# Nanobody substitutions against a polymerase nucleotidyl transferase domain

The surface this nanobody covers lies at the C-terminal end of its target, a polymerase nucleotidyl transferase domain-containing protein. There a helix runs out into a loop, and neighbouring strands and helices add a mix of charged and nonpolar side chains. All structures and changes in binding described here are computed, with none measured in the lab.

The target: MRLKTSKRGIKEIEYLLPKIKQHMVDTYGGRLESVVLFGSFAKNNATSGSDIDIAIILKGDVNTSREIDRIIGFISDTGLEHDELISILPVSSDDIDNSAWPLYKSLREEGVAI

The starting nanobody: QVQLVESGGGSVQAGGSLRLSCAASGRTDSLYAMAWFRQAPGKERENVAVIILGNGVTYYAESVKGRFTISRDNAKNTVYLQMNSLKPEDTAVYYCAAIKNWLIPIDDPNGYDYWGQGTQVTVSS

Predicted starting complex, target first:
Amino acid sequence: MRLKTSKRGIKEIEYLLPKIKQHMVDTYGGRLESVVLFGSFAKNNATSGSDIDIAIILKGDVNTSREIDRIIGFISDTGLEHDELISILPVSSDDIDNSAWPLYKSLREEGVAI
Amino acid sequence: QVQLVESGGGSVQAGGSLRLSCAASGRTDSLYAMAWFRQAPGKERENVAVIILGNGVTYYAESVKGRFTISRDNAKNTVYLQMNSLKPEDTAVYYCAAIKNWLIPIDDPNGYDYWGQGTQVTVSS
Repeated sequence: MRLKTSKRGIKEIEYLLPKIKQHMVDTYGGRLESVVLFGSFAKNNATSGSDIDIAIILKGDVNTSREIDRIIGFISDTGLEHDELISILPVSSDDIDNSAWPLYKSLREEGVAI
Repeated sequence: QVQLVESGGGSVQAGGSLRLSCAASGRTDSLYAMAWFRQAPGKERENVAVIILGNGVTYYAESVKGRFTISRDNAKNTVYLQMNSLKPEDTAVYYCAAIKNWLIPIDDPNGYDYWGQGTQVTVSS
């Protein structure tokens, strides 16, 4: 198997991040605490097949399926328009500092707010 | 309380190099990232480079990528900006800054909690 020709990072998708951020601001208003890029793009180690991994930090209780349903139309349309795969992780702000869970530790260590 | 002290600014001819230093003191264990910003006359302060202190990942403005390198010395709580291949458009006051809240965008100067006094870099043609 041949290695990919180049690694991708935040630079390659930075044109898209404001559009994602603005949609989340519009959808959630004051409930939105932060939008955080994580995963391979945040580490400047993405390949051509990598998802753009976005966590949305929300105040109050978060039901993952319900929040994804609310935004999936935008995410799918935007992904198709720009030939990118966008993956969303809704997270409660109450849970975000819980270092006992590997996912939340990974978000804090790898994540970059946009 | 965190204090940031910059050094290393000065004048240089185009094509030259400078190395800026920023020493952080105080409660530095609460910091998420340190960064360099710059401001030229008549322009808004802009992010130049960021280093995430926990994992060492770095970010650069497009205008300096490949020419500038941000790095740190963990033992001294010092962050550096190595500036190579300097151009007249790099002329600005350079500021060291530090941010505690990892949930605020790292290129937003309004989110940074601590700032140095700034050091002048002048690049003549």

Residues are numbered sequentially along each chain, without an antibody numbering scheme. Each mutant is built on the running best and compared with it.

## Y59R

The starting design has no reliable pose, so the contacts of its CDR2 residue Tyr59 are unknown. With arginine here, the mutant scores above the start and becomes the running best. Arg59 forms a salt bridge with the target's Glu14, and this charge pairing may help settle the nanobody in place.

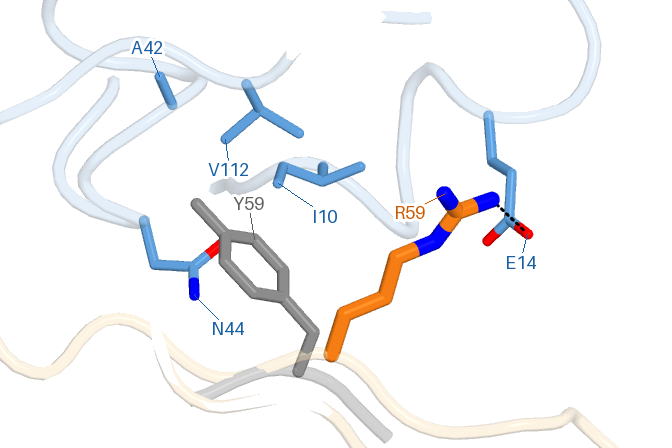
Y59R near the target's Ile10 and Glu14, with the old side chain in gray, the new one in orange and target residues in blue. These views use one predicted model apiece and draw its polar contacts as dashes; the description keeps to bonds found in a majority of the models.

## L103Y

Leu103, in CDR3, packs against the target's Ser34 and Ile96 and makes a backbone hydrogen bond to Ser34. Tyrosine sends predicted affinity far lower. No dependable pose remains, perhaps because this version of the interface cannot accommodate the ring.

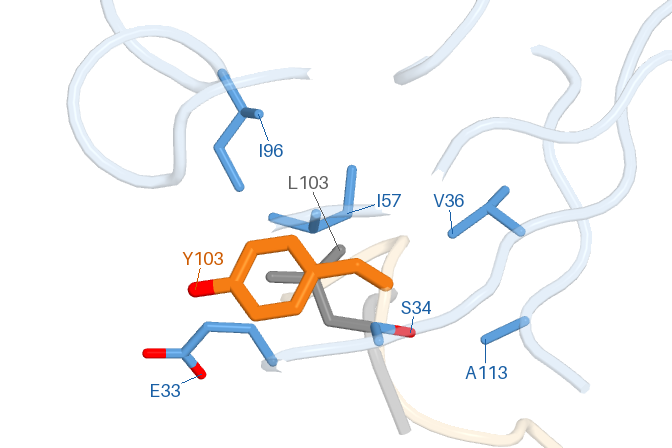
L103Y beside the target's Ser34 and Ile96.

## L103F

Phenylalanine replaces the same leucine against the target's Ser34 and Ile96. This mutant also scores far below the running best, and its placement is uncertain. Since phenylalanine lacks tyrosine's hydroxyl, the ring itself seems to be the difficulty in this background.

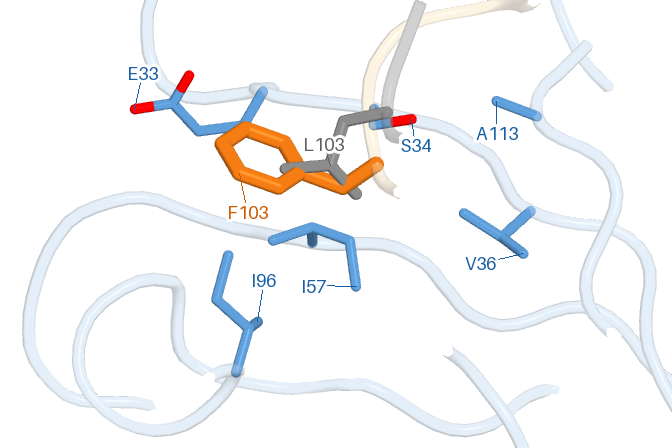
L103F with the target's Ser34, Val36 and Ile96.

## I52E

Ile52 of CDR2 rests on the target's Val112. Predicted affinity is much lower with glutamate, and the model cannot place the nanobody with confidence. A negative charge is probably a poor partner for valine, especially near the target's Glu109 and Glu110.

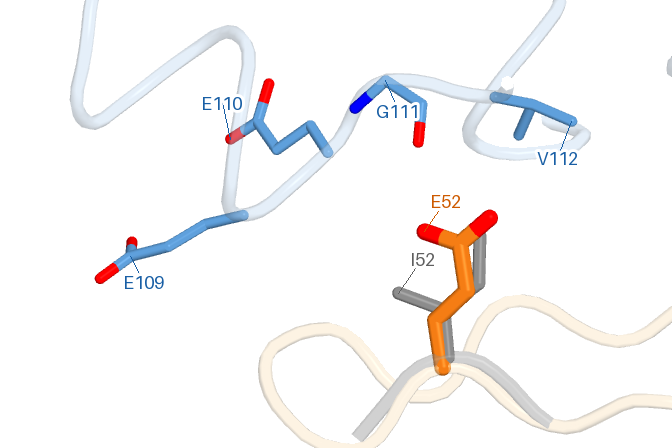
I52E laid onto the earlier design's pose, near the target's Glu110 and Val112.

## Y32W

In CDR1, Tyr32 hydrogen-bonds to the backbone of the target's Gly111. The tryptophan mutant scores below the running best and has no trustworthy pose. The bulkier indole may be unable to offer its hydrogen bond from the same spot.

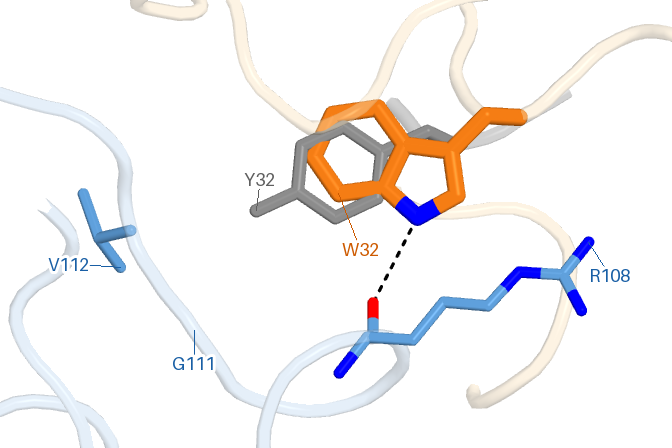
Y32W near the target's Arg108, Gly111 and Val112.

## Y32H + N55A

Histidine replaces Tyr32, the partner of the target's Gly111, while alanine replaces CDR2's Asn55, which only grazes the target's Lys43, Glu109 and Glu110. Predicted affinity is higher, and both substitutions are carried forward.

His32 hydrogen-bonds to the target backbone at both Arg108 and Gly111, and Ala55 packs on Glu110. The smaller side chains may allow a closer fit, though their contributions cannot be separated.

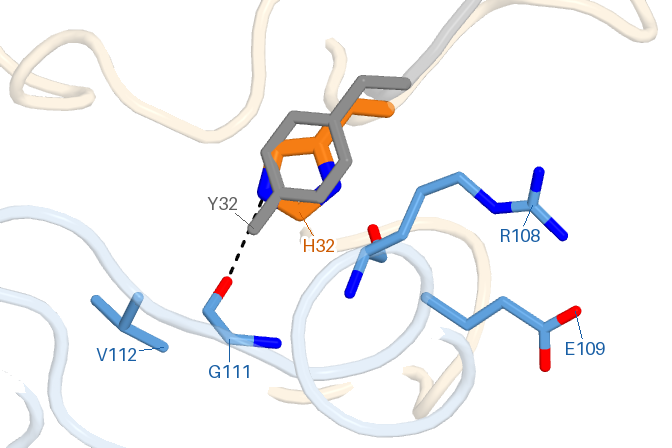
Y32H beside the target's Arg108 and Gly111.

## P105E

Pro105 in CDR3 lies against Ile114, the target's last residue. With glutamate, the mutant scores far below the running best and loses any clear pose. The substitution trades a nonpolar ring for a charge and frees the backbone, either of which could unsettle the loop.

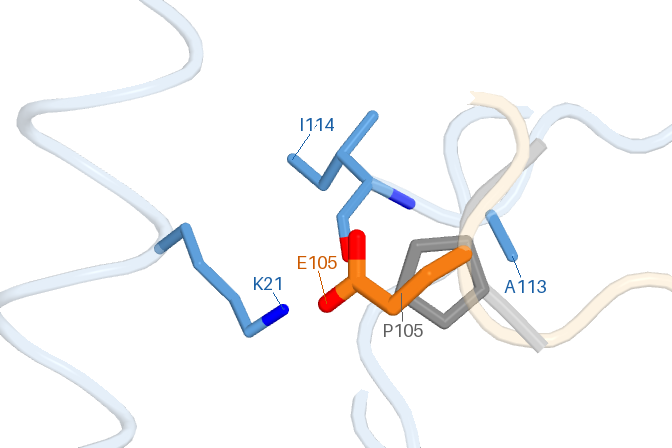
P105E overlaid on the earlier pose, with the target's Lys21, Ala113 and Ile114.

## L103Y with His32 and Ala55 in place

Leu103 still touches the target's Ser34 and Ile96 when tyrosine is tried in the updated nanobody. This time predicted affinity is higher, making the mutant the new running best.

Tyr103 retains the backbone hydrogen bond to Ser34 and the packing on Ile96. Elsewhere, the binder's Ser30 gains a backbone hydrogen bond to the target's Arg108, His32 packs on Gly111, and Ala55 bonds backbone to backbone with Glu109. Only Y32H + N55A distinguishes this mutant from the earlier L103Y, so that pair apparently permits a seating that suits the ring.

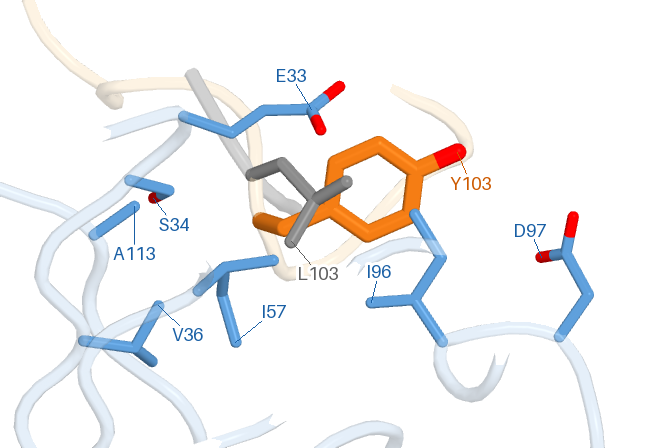
L103Y among the target's Ser34, Ile57 and Ile96.

## W102Y + I106T

Trp102 of CDR3 nestles among the target's Val36, Ile57, Ile96, Trp101, Leu107 and Arg108. The binder's Ile106 packs on the target's Val112 and shares a backbone hydrogen bond with Ala113. Changing them to tyrosine and threonine leaves predicted affinity far lower, with no convincing pose. Both replacements are smaller and more polar, so either could weaken the hydrophobic packing.

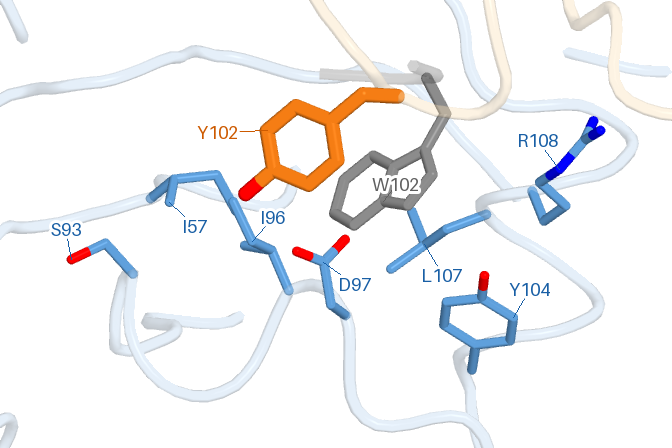
W102Y laid onto the earlier pose, near the target's Ile57, Ile96, Leu107 and Arg108.

## Y103P + I106D

Proline replaces Tyr103, which contacts the target's Ser34 and Ile96, and aspartate replaces Ile106, which contacts Val112 and Ala113. The pair scores far below the running best, and no pose is reliable. Proline has no backbone NH and restricts the loop, while aspartate brings charge to a nonpolar contact. Either could be responsible.

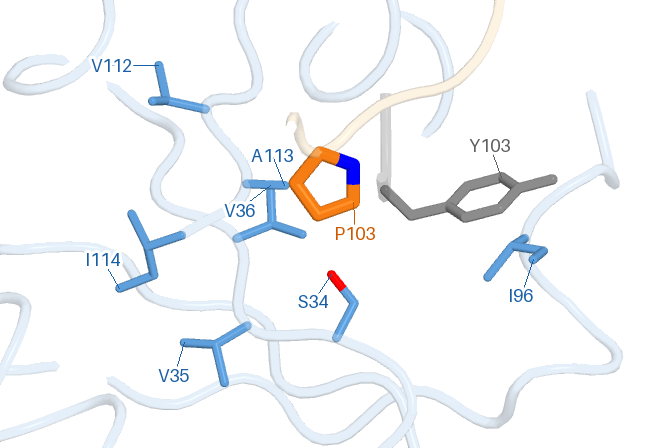
Y103P superimposed on the earlier pose, with the target's Ser34, Val36 and Ile96.

## I52M + P105Y

Ile52 now packs on the target's Glu110 and Val112, and Pro105 on Ile114. With methionine and tyrosine in their places, predicted affinity is much lower and the binding position is unresolved. Neither adds a charge, which suggests that shape or rigidity matters at one or both sites.

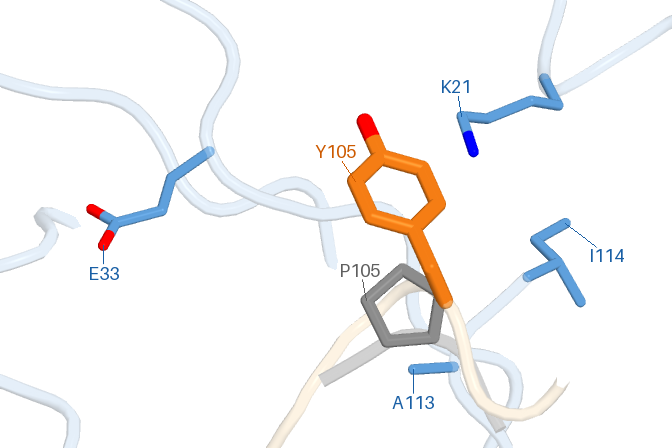
P105Y laid onto the earlier pose, beside the target's Lys21 and Ile114.

## I99K

Ile99, in CDR3, has no steady contact with the target. The lysine mutant scores above the running best and takes its place.

Lys99 makes no steady contact either, but others shift. Ala55 gains packing on the target's Lys43, Ile106 on Ala113, and Trp102 hydrogen-bonds to the backbone of Ile96. Lost are Ile52's packing on the target's Val112, Ala55's backbone bond with Glu109, and the binder Val57's contact with Asn44. These exchanges do not clearly explain the gain.

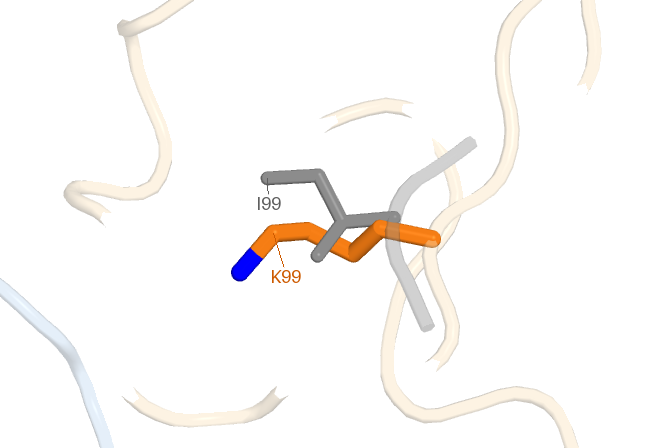
I99K, with no target residue close enough to be drawn.

## R59V + I104V

Arg59 packs on the target's Ile10 and pairs with Glu14, while CDR3's Ile104 brushes Ser34 and Ala113. Valine at both positions gives higher predicted affinity, and this becomes the running best.

Val59 only skims the target's Ile10 and Val112, and Val104 skims Ala113. Ile52 regains its packing on Val112, while Trp102 loses its hydrogen bond to Ile96. The Arg59 salt bridge, apparently useful early on, is dispensable here. Trimming the side chains may ease the fit, but neither substitution can be credited alone.

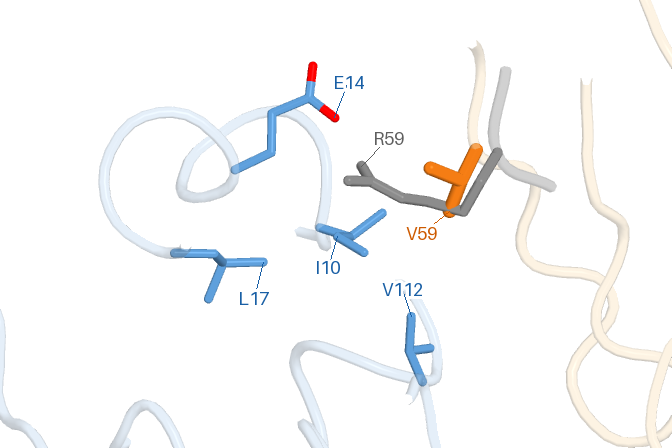
R59V near the target's Ile10, Glu14 and Val112.

## V57I + I106V

The binder's Val57, in CDR2, packs on the target's Ile10, Lys43 and Asn44, while Ile106 packs on Ala113 and bonds to its backbone. Exchanging valine for isoleucine at the first site, and the reverse at the second, scores below the running best.

The binder's new Ile57 adds contact with the target's Ala42. Val106 keeps the backbone bond but packs on Val112 instead of Ala113. Added contact need not mean a better fit, and the cause of the drop is unclear.

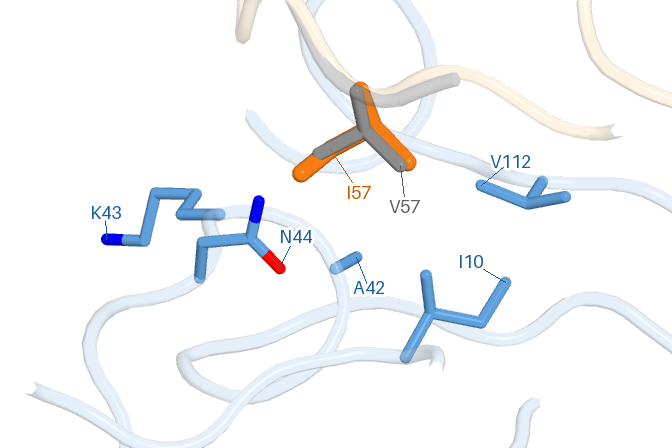
V57I with the target's Ile10, Ala42, Lys43 and Asn44.

## H32Y + G54S

His32 hydrogen-bonds to the target backbone at Arg108 and Gly111 and packs on Gly111, while CDR2's Gly54 just reaches Glu109. Restoring tyrosine and adding serine makes predicted affinity far lower.

Tyr32 keeps only the Gly111 hydrogen bond, and Ser54 still grazes Glu109. Ile52 loses its packing on the target's Glu110, and Ala55 comes away from Lys43 and Glu110. One or both larger residues may be pushing CDR2 off the surface.

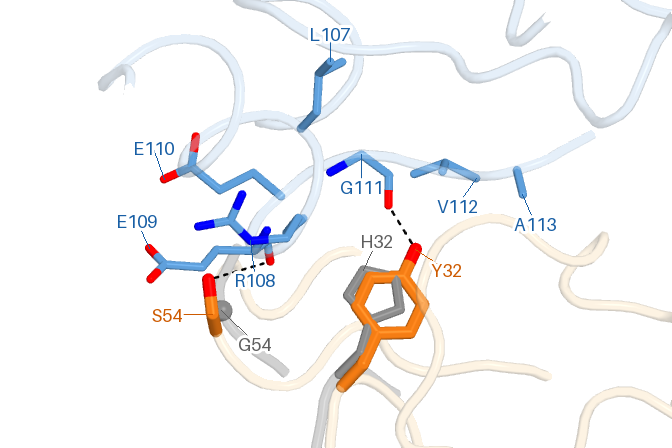
H32Y + G54S along the target's Arg108, Glu109, Glu110 and Gly111.

## A55N + I106L

Ala55 sits against the target's Lys43 and Glu110, and Ile106 against Ala113. With asparagine and leucine respectively, the mutant scores far below the running best.

Asn55 keeps Glu110 but loses Lys43. Leu106 preserves its contacts with Ala113 and also packs on Val112, which Ile52 no longer touches. Trp102 regains its hydrogen bond to the target's Ile96. A looser CDR2 fit may outweigh these additions, though either substitution could cause it.

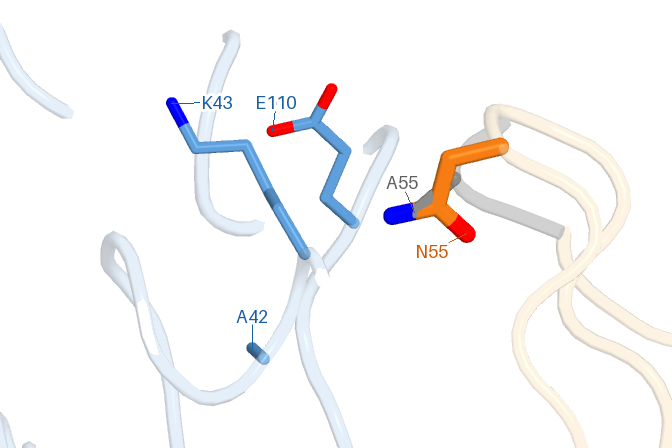
A55N beside the target's Ala42, Lys43 and Glu110.

## The final design

The best design overall is the R59V + I104V mutant, which differs from the start by Y32H + N55A + Y59V + I99K + L103Y + I104V. Its predicted affinity is far higher than the start's, and its interface is modelled with confidence.

Its sequence: QVQLVESGGGSVQAGGSLRLSCAASGRTDSLHAMAWFRQAPGKERENVAVIILGAGVTVYAESVKGRFTISRDNAKNTVYLQMNSLKPEDTAVYYCAAKKNWYVPIDDPNGYDYWGQGTQVTVSS

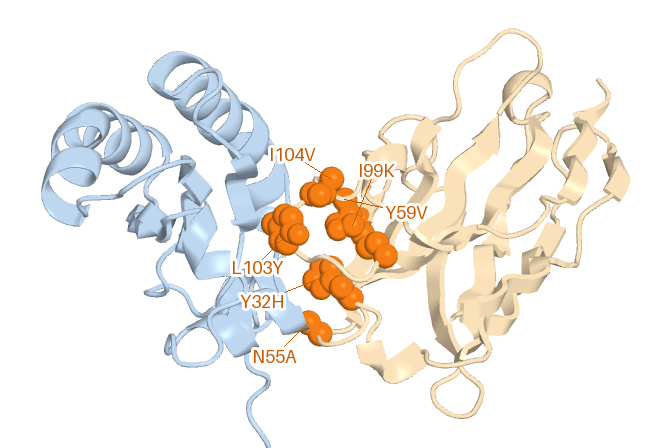
The final complex, with the target in pale blue, the binder in pale orange and side chains that differ from the start as orange spheres.

## What this target wants from a binder

In CDR3, the predictions favor a large aromatic, Trp102, in the mostly hydrophobic patch around the target's Val36, Ile57, Ile96 and Leu107. They also favor Pro105 on the target's Ile114 and Ile106 on Ala113, with backbone hydrogen bonds from binder positions 103 and 106 to Ser34 and Ala113. Tyr103 suits the target's Ile96, but is favored only once His32 and Ala55 are present.

In CDR1 and CDR2, the preference is for compact side chains: His32 bonding to the target backbone at Arg108 and Gly111, Ile52 on Glu110 and Val112, Ala55 on Lys43 and Glu110, and Val57 on Ile10, Lys43 and Asn44. The target's Glu14 takes a positive partner, supplied in the final model by framework Lys65.

The predictions argue against glutamate at binder positions 52 and 105 and tryptophan at 32. Every mutant that alters Trp102 or Ile106 also scores below the running best, though each carries a second substitution, so those preferences are less certain.